Client: The target is a plasmid stabilization protein from the DPANN group, possibly just one domain of it: MYEIFLQPPAEHFIKNLIKEKQKKILDKIEELSENPQKGHELLGRLKGLRSLRIDTYRVIYKIKSAKLIVYVLSVGNRGNVYSKNIQNP

The starting antibody Fv, numbered sequentially along each chain, is: VH: QVQLVQSGSEVKKPGASVKVSCKASGYTFTKYYISWVRQAPGQGLEWMGWINTQNGNTKYGNNLQGRVTVTTDTSTATAYMEVRSLTSDDTAVYYCARTNNKRFSRGIDVWGQGTLVTVSS VL: DVVMTQSPLSLPVTLGQPASISCRSSQSLTFSNLFDDLNWFQQRPGQSPRRLIYKADDRSSGVPDRFSGSGSGTTFTLKISRVEAEDVGIYYCMQTLQLPFTFGQGTKVEIK

Co-folded model of the target and the binder:
């Protein structure tokens, strides 16, 4: 079971949503604790990261398999989440 | 219908042990932890410890160190709690409680009916 | 251990009126600047507890909307907008930030 950490850009985006949307997004992110491979792999400059789809939102995350950790790096609307400057730890 | 059904009340003498069972139904047993919580007569609630039903790992509260053992039998979806070296201070209702340890929904969401354990000299 | 302190410990209420119960923690319960690891339970006379609220303000399924939770950090409130006769009982807050999980002392609600 993977431990999930939210990075500040993800926290900020989620915090600004209405409660119903926050709950929906957090419930879906929680699924990564048992199935971190659920999102699809990203290519190009985002290689090594994955994207989980939630309605019109996308969750950009990284799996640290050796530590059993999922880092949620960013959350955003599908139209602009991939153009953001995402810090890859 | 998620349900936790506990074994019946018990009367024990000081120095004895008690083992309480907690039969789970209506959900996948290995998806949740089981906590044990006690309540002395007229008193509040005290978390005693829990078990990860998937791997058997346990954690205990500070006040019962060394006297409490929590186990499971996944084939029967049953959790057990044993308290050894009982004293009159252990007289309480003992609850098993389904516990979600997921980060974004952590808490106790279903309680058993409780088991009264009376320790009298 | 995180110490949870409830007030009042005894709360006589009038049917149809609002009621409010306070819970304070010895340290912040906030996770990731998003929510607080704070639960509320109701224990009716002779019954086991039932969960009303988790994450400080999320109502559990089947809990009437007259119950609401609020607060953040170290100070939390459970409100009953219009008290009904079945609301008699003892109410507990509980933190789930860290082990051991700890409860407040309880607040006894009774009709005056």
């Amino acid at each position: 079971m993977y431990e999930i950490f939210l990075q500040p850009p993800a926290e900020h985006f989620i915090k600004n949503l209405i409660k119903e949307k926050q709950k929906k997004i957090l419930d879906k992110i929680e699924e990564l604790s048992e199935n971190p491979q659920k999102g699809h792999e990203l290519l190009g400059r985002l290689k090594g990261l994955r994207s989980l789809r939630i309605d019109t939102y996308r969750v950009i995350y990284k799996i640290k398999s050796a530590k059993l950790i999922v880092y949620v790096l960013s959350v955003g609307n599908r139209g602009n989440v991939y153009s953001k400057n995402i810090q890859n730890p | 219908q998620v349900q936790l059904v506990q074994s019946g009340s018990e009367v024990k003498k000081p120095g004895a042990s008690v083992k309480v069972s907690c039969k789970a139904s209506g959900y996948t047993f290995t998806k949740y932890y089981i906590s044990w919580v006690r309540q002395a007569p007229g008193q509040g609630l005290e978390w005693m410890g829990w078990i990860n039903t998937q791997n058997g790992n346990t954690k205990y509260g500070n006040n019962l160190q060394g006297r409490v053992t929590v186990t499971t039998d996944t084939s029967t979806a049953t959790a057990y709690m044993e308290v050894r070296s009982l004293t009159s201070d252990d007289t309480a209702v003992y609850y098993c409680a389904r516990t979600n340890n997921k980060r974004f929904s952590r808490g106790i969401d279903v309680w058993g009916q409780g088991t009264l354990v009376t320790v009298s000299s | 251990d995180v110490v949870m302190t409830q007030s009042p410990l005894s709360l006589p209420v009038t049917l149809g009126q609002p009621a409010s119960i306070s819970c304070r923690s010895s340290q912040s319960l906030t996770f990731s600047n998003l929510f607080d690891d704070l639960n509320w339970f109701q224990q009716r006379p002779g019954q086991s507890p039932r969960r009303l609220i988790y994450k400080a303000d999320d109502r559990s399924s089947g809990v009437p909307d007259r119950f609401s939770g609020s607060g953040s950090g170290t100070t939390f409130t459970l409100k009953i907008s219009r008290v009904e006769a079945e609301d008699v009982g003892i109410y507990y807050c509980m933190q789930t930030l860290q082990l051991p999980f700890t409860f407040g002392q309880g607040t006894k609600v009774e009709i005056k």

Consultant: Every structure and every change in binding described here is a prediction, and none is a measurement.

Client: What happens with heavy-chain Lys31Arg plus light-chain Ser32Lys and Asn33Ser?

Consultant: This mutant outperforms the starting design in silico and becomes the parent. In CDR-H1, Arg31 forms a salt bridge with target Glu34, where lysine had no steady contact. In CDR-L1, Lys32 turns a hydrogen bond to target Glu11 into a salt bridge, while Ser33 only grazes target Lys15. Heavy-chain Lys102 also picks up target Met1 and Glu34, though light-chain Asp58 loses its bridge to target Lys19. Pairing positive side chains with glutamates plausibly helps, but the credit is shared.

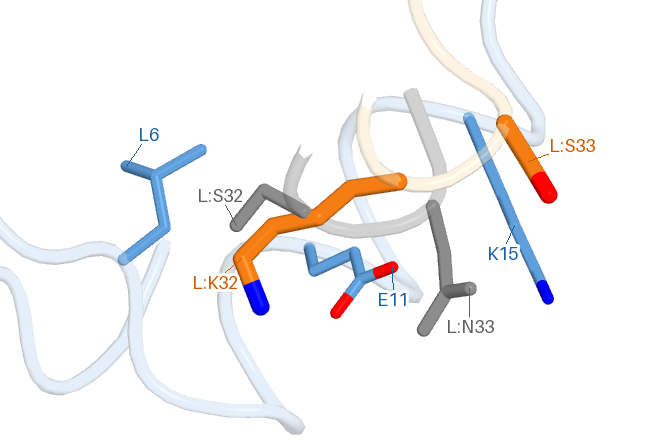
Light-chain Ser32Lys and Asn33Ser beside target Leu6, Glu11 and Lys15, with old side chains gray, new ones orange and target residues blue. Throughout, dashed lines are the polar contacts of just the one model drawn; a bond that most other predictions lack is treated as absent in the text.

Client: And heavy-chain Arg106Lys with light-chain Asp57Asn?

Consultant: The pair is predicted to be harmful. Position 106 in CDR-H3 has no steady target contact either way. In CDR-L2, neutral Asn57 offers target Lys19 only a hydrogen bond where aspartate made a salt bridge, so the missing charge is the likelier cause.

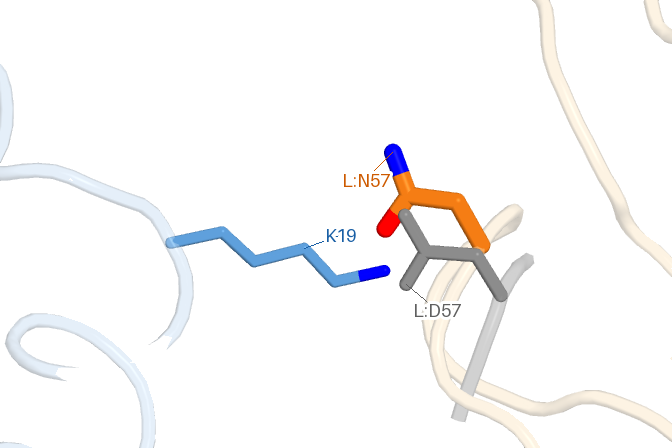
Light-chain Asp57Asn beside target Lys19.

Client: How about heavy-chain Phe104Tyr with light-chain Ser33Pro?

Consultant: It underperforms badly in silico, with no reliable binding arrangement. In the parent, Phe104 of CDR-H3 rests against target Ile4, Leu6, Leu26, Ile29 and Glu30, a largely hydrophobic patch spanning strand and helix. A hydroxyl may fit poorly there, or proline may distort CDR-L1.

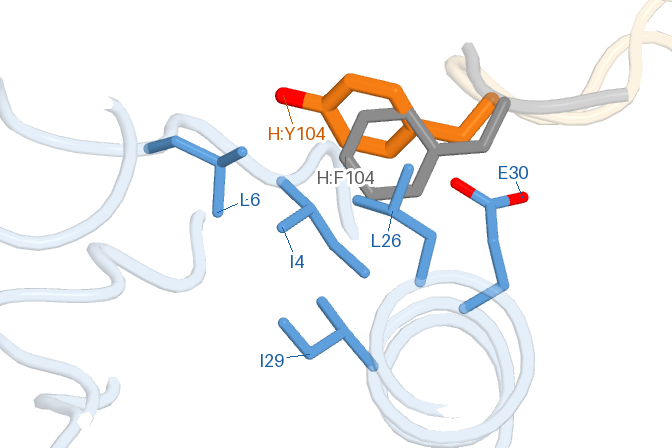
Heavy-chain Phe104Tyr with target Ile4, Leu6, Leu26, Ile29 and Glu30.

Client: What of heavy-chain Phe104Ile with light-chain Lys32Arg?

Consultant: Together they are predicted to be very harmful, and the modelled complex is too uncertain to read. Arginine keeps the charge that faces target Glu11. Isoleucine stays hydrophobic but is smaller and branched, so it may fill the ring's place poorly.

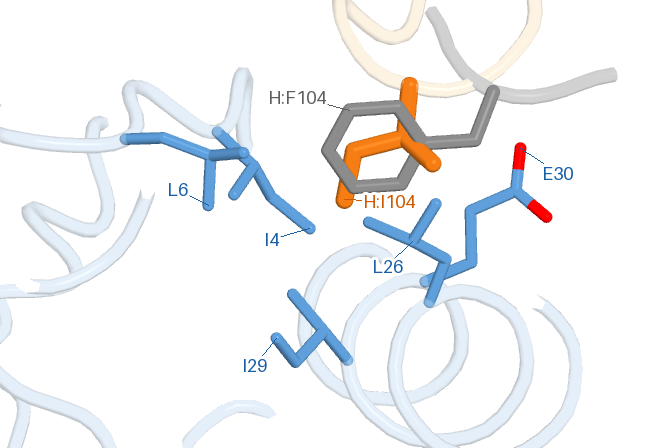
Heavy-chain Phe104Ile with target Ile4, Leu6, Leu26, Ile29 and Glu30.

Client: Suppose the heavy chain takes Arg31Trp and Lys102Tyr?

Consultant: That mutant heavily underperforms the parent in silico. Arg31 and CDR-H3's Lys102 both form salt bridges with target Glu34, which neutral aromatic rings cannot reproduce. That may explain it, though no trustworthy placement emerges to check.

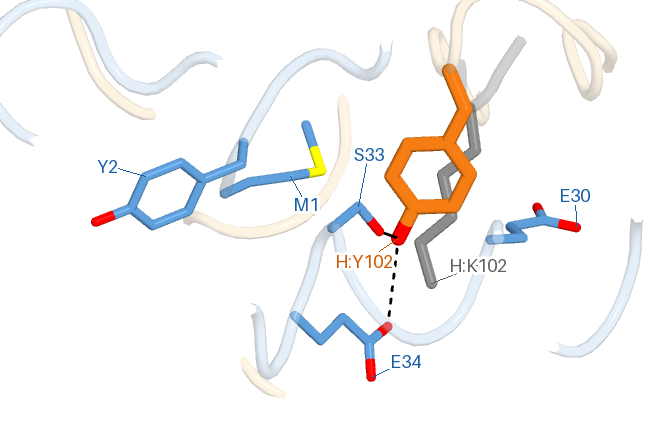
Heavy-chain Lys102Tyr near target Met1, Tyr2, Glu30, Ser33 and Glu34.

Client: What do light-chain Phe31Tyr and Tyr54Ser do?

Consultant: They are predicted to be helpful, and both carry forward into the new parent. Position 31 in CDR-L1 has no steady target contact before or after, and framework position 54 merely stops brushing target Lys23. These contacts don't explain the gain.

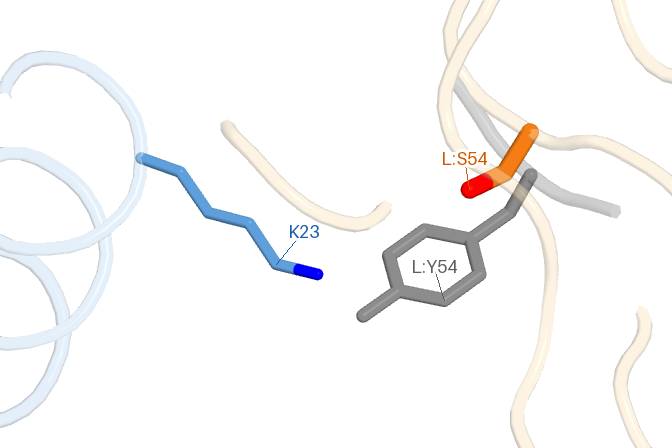
Light-chain Tyr54Ser near target Lys23.

Client: And heavy-chain Arg103Lys with light-chain Lys32Leu?

Consultant: In silico, this one underperforms by a wide margin. Lys103 in CDR-H3 keeps the backbone hydrogen bond to target Glu30, adding a salt bridge to Glu3 and a hydrogen bond to Ile4's backbone. However, Leu32 only skims target Leu6 and Glu11, whereas Lys32 lay against Glu11, by now without a salt bridge. Heavy-chain Lys102 also loses packing against target Glu34. New polar contacts apparently need not make up for lost fit.

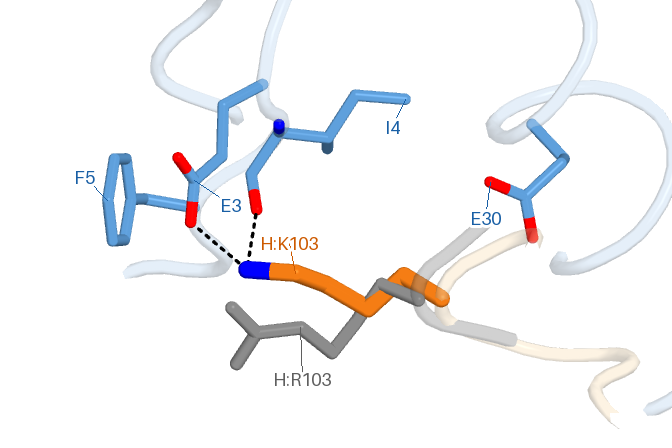
Heavy-chain Arg103Lys with target Glu3, Ile4, Phe5 and Glu30.

Client: How do heavy-chain Arg31Tyr and Arg103Tyr fare?

Consultant: They are predicted to be strongly harmful, leaving no dependable model of the complex. Tyrosine cannot keep Arg31's salt bridge to target Glu34. Arg103 bonds to target Glu30 through its backbone, but removing two positive charges near these glutamates could still be costly.

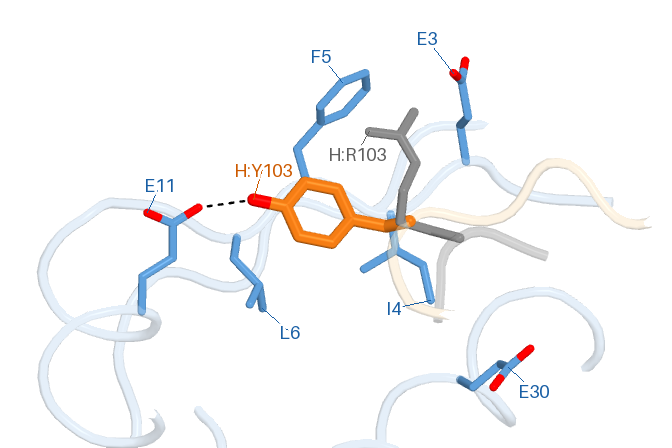
Heavy-chain Arg103Tyr near target Glu3, Ile4, Phe5, Leu6, Glu11 and Glu30.

Client: What about heavy-chain Phe104Glu with light-chain Ser33Asp?

Consultant: The mutant underperforms severely in silico, and its position on the target is unresolved. In the parent's arrangement, Glu104 would put a charge into the hydrophobic patch beside target Glu30, and Asp33 would sit near target Glu11. Both could be repelled.

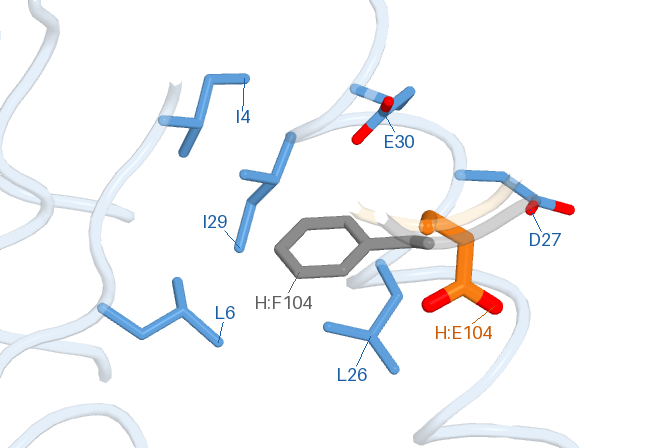
Heavy-chain Phe104Glu with target Ile4, Leu6, Leu26, Asp27, Ile29 and Glu30.

Client: And heavy-chain Phe104Ile alongside Ser105His?

Consultant: This combination is predicted to be very harmful. Ile104 touches most of the patch but loses target Leu26 and the backbone hydrogen bond to Glu30. His105 preserves serine's hydrogen bond to that glutamate and lies against it. Heavy-chain Arg103 lets go of target Glu30, and Lys102 of target Glu34, while heavy-chain Tyr32 and Gln54 find new contacts. This suggests that CDR-H3 sits differently and grips less well.

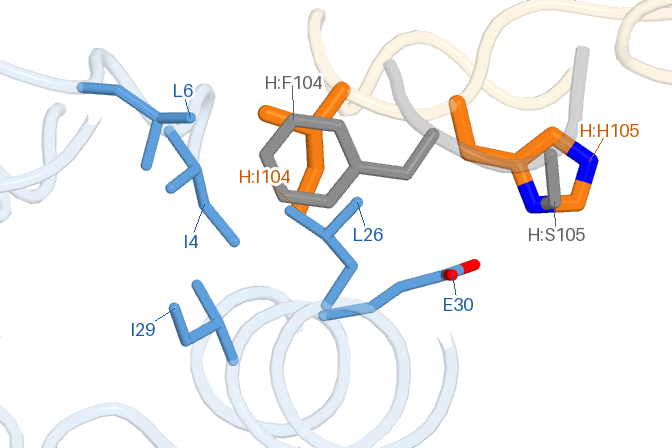
Heavy-chain Phe104Ile and Ser105His with target Ile4, Leu6, Leu26, Ile29 and Glu30.

Client: What comes of heavy-chain Lys102Arg with light-chain Phe35Glu and Asp58Trp?

Consultant: It greatly underperforms in silico, with no credible binding geometry. Arginine conserves charge, but Glu35 in CDR-L1 replaces a ring lying against target Leu26, and bulky Trp58 in CDR-L2 replaces a salt bridge to target Lys23. The light-chain substitutions look more disruptive, though neither is isolated.

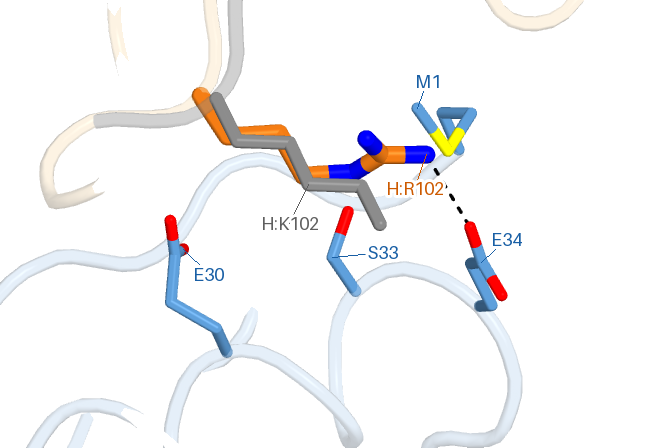
Heavy-chain Lys102Arg near target Met1, Glu30, Ser33 and Glu34.

Client: And heavy-chain Lys102Arg and Phe104Asn with light-chain Asp57Gln?

Consultant: The three are predicted to be highly harmful, and their contacts cannot be read with confidence. Small, polar asparagine is a poor match for the hydrophobic patch, and glutamine lacks the charge that pairs with target Lys19. Either could contribute.

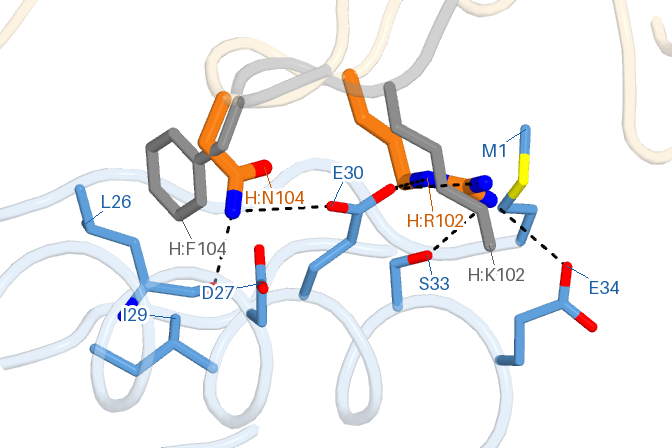
Heavy-chain Lys102Arg and Phe104Asn near target Met1, Leu26, Asp27, Ile29, Glu30, Ser33 and Glu34.

Client: How about heavy-chain Lys102Arg with light-chain Ser33Gly and Asp58Thr?

Consultant: This set is predicted to be harmless, about level with the parent, which stays in place. Arg102 still touches target Met1 and Glu30 and bridges to Glu34, so arginine seems acceptable here. Gly33 just brushes target Lys15, and Thr58 gives up the bridge to target Lys23, while light-chain Leu34 gains contact with target Leu26. The Lys23 bridge appears dispensable in this combination.

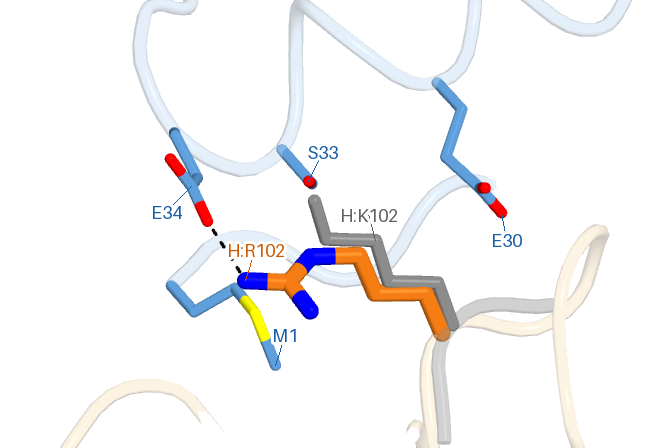
Heavy-chain Lys102Arg with target Met1, Glu30, Ser33 and Glu34.

Client: What do light-chain Thr96Val and Phe101Tyr bring?

Consultant: The mutant outperforms the parent in silico and replaces it. Neither CDR-L3 position steadily touches the target, before or after, although heavy-chain Arg31 now also rests on target Met1. An indirect effect on loop shape is possible, but the contacts leave the cause open.

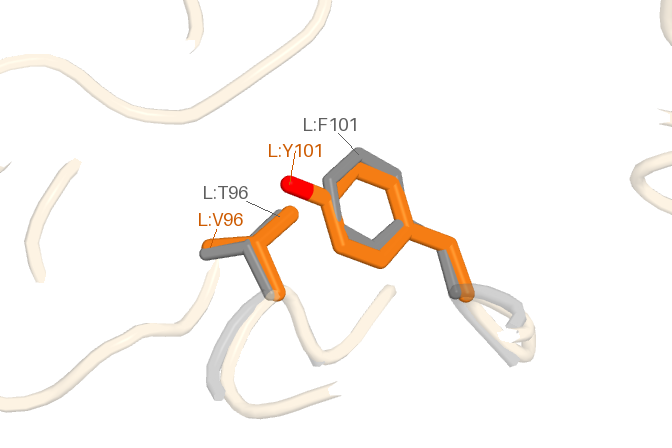
Light-chain Thr96Val and Phe101Tyr, with no target residue close enough to be drawn.

Client: And heavy-chain Arg31Lys with light-chain Ser33Asn and Asp58Leu?

Consultant: These are predicted to be very harmful. Lys31 loses target Met1 and Glu34, hinting that arginine's reach matters as well as its charge. Ser33, which in this parent hydrogen-bonds to target Glu11, gives way to an asparagine that hardly touches it. Leu58 lies against target Lys19 and Lys23 without a salt bridge. Heavy-chain Arg103 gains a bridge to target Glu30, but heavy-chain Lys102 and Ser105 both shed contacts.

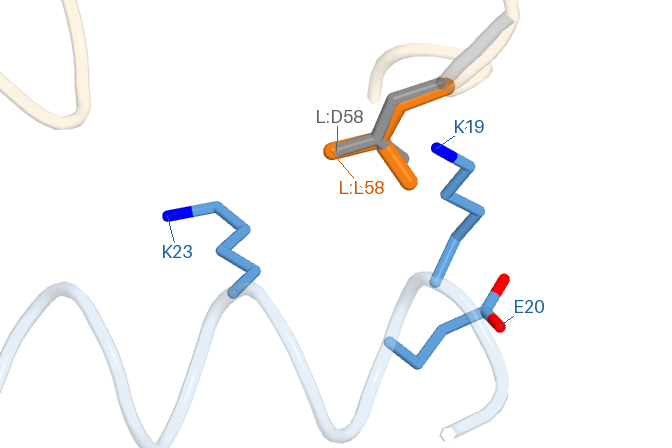
Light-chain Asp58Leu near target Lys19, Glu20 and Lys23, with the old binder laid onto the new pose.

Client: What about heavy-chain Phe104Tyr and Ser105Thr with light-chain Asp58Ile?

Consultant: In silico it underperforms by a long way. Tyr104 gains a hydrogen bond to target Leu6's backbone but loses Ile29. Thr105 touches target Asp27 and Glu30 without serine's hydrogen bond, and Ile58 trades its salt bridge for packing against target Lys19 and Lys23. At target Glu11, light-chain Lys32 gains a bridge while Ser33 loses a hydrogen bond. The hydroxyl may draw the ring out of position, though the causes are mixed.

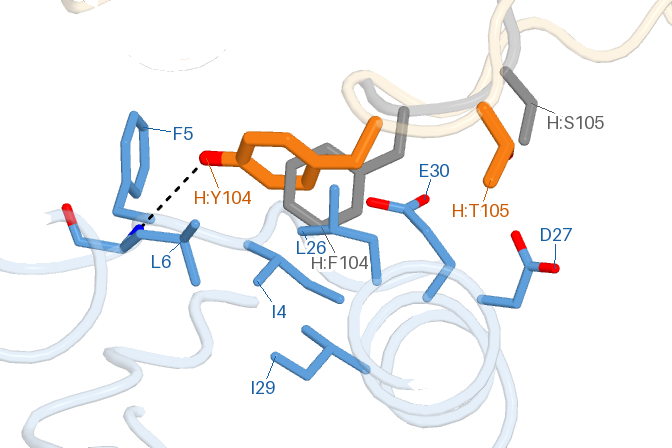
Heavy-chain Phe104Tyr and Ser105Thr with target Ile4, Phe5, Leu6, Leu26, Asp27, Ile29 and Glu30.

Client: And heavy-chain Arg31Tyr with Lys102Leu?

Consultant: They are predicted to be harmful. Tyr31 hydrogen-bonds to target Glu34, and Leu102 lies against target Met1, Glu30 and Ser33. Both residues stay in touch with the target, but both salt bridges to Glu34 vanish, which probably explains the decline.

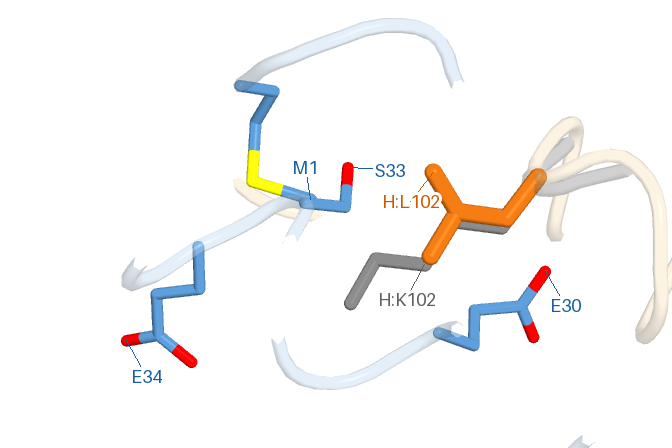
Heavy-chain Lys102Leu with target Met1, Glu30, Ser33 and Glu34.

Client: How does heavy-chain Phe104Tyr do with light-chain Tyr31Ala?

Consultant: It sharply underperforms in silico. Tyr104 hydrogen-bonds to target Glu11 and Leu6's backbone, but of the original patch it retains only Leu6. Heavy-chain Lys102 loses target Glu34, and heavy-chain Ser105 its bond to target Glu30. Ala31 gives up only a faint touch on target Leu6, so a displaced ring at 104 is the likelier culprit.

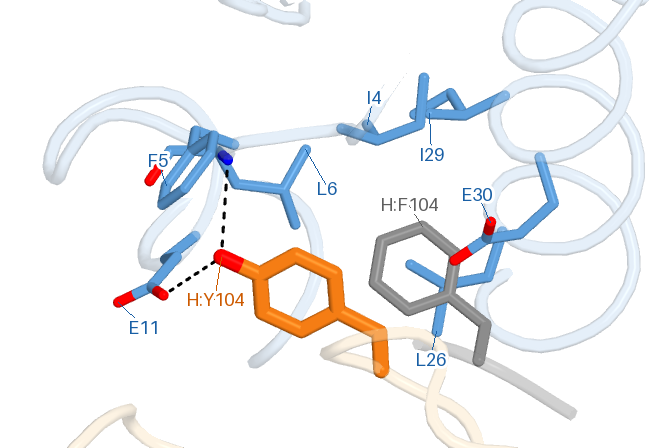
Heavy-chain Phe104Tyr with target Ile4, Phe5, Leu6, Glu11, Leu26, Ile29 and Glu30.

Client: Which design is best overall?

Consultant: It is the parent carrying heavy-chain Lys31Arg and light-chain Phe31Tyr, Ser32Lys, Asn33Ser, Tyr54Ser, Thr96Val and Phe101Tyr. It far outperforms the starting design in silico, with a confidently predicted interface: VH: QVQLVQSGSEVKKPGASVKVSCKASGYTFTRYYISWVRQAPGQGLEWMGWINTQNGNTKYGNNLQGRVTVTTDTSTATAYMEVRSLTSDDTAVYYCARTNNKRFSRGIDVWGQGTLVTVSS VL: DVVMTQSPLSLPVTLGQPASISCRSSQSLTYKSLFDDLNWFQQRPGQSPRRLISKADDRSSGVPDRFSGSGSGTTFTLKISRVEAEDVGIYYCMQVLQLPYTFGQGTKVEIK

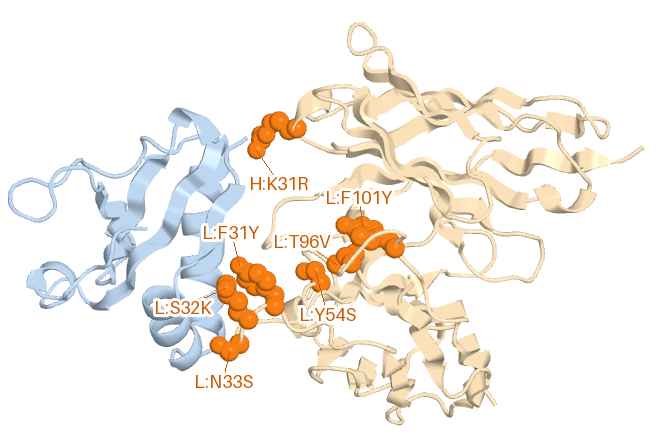
The whole final complex, with the target pale blue, the binder pale orange and side chains that differ from the start as orange spheres.

Client: So what does this target want from a binder?

Consultant: The predictions favor phenylalanine at heavy-chain 104, against target Ile4, Leu6, Leu26 and Ile29. Every mutant replacing it fares far worse, though each carries other substitutions too. Around it they favor positive charge at target Glu34, from heavy-chain Arg31 and lysine or arginine at 102, and a small hydrogen-bonding Ser105 at target Glu30.

On the light chain, they favor Lys32 and Ser33 at target Glu11, hydrophobic Leu34 and Phe35 against target Ile14 and Leu26 respectively, and negative Asp57 at target Lys19. Asp58 pairs with target Lys23; threonine seems tolerable there, while larger hydrophobic residues appear only in much poorer mutants. The predictions argue against neutralizing the partners of target Glu34 or Lys19, and against putting polar or smaller side chains on the hydrophobic patch, even where new hydrogen bonds result.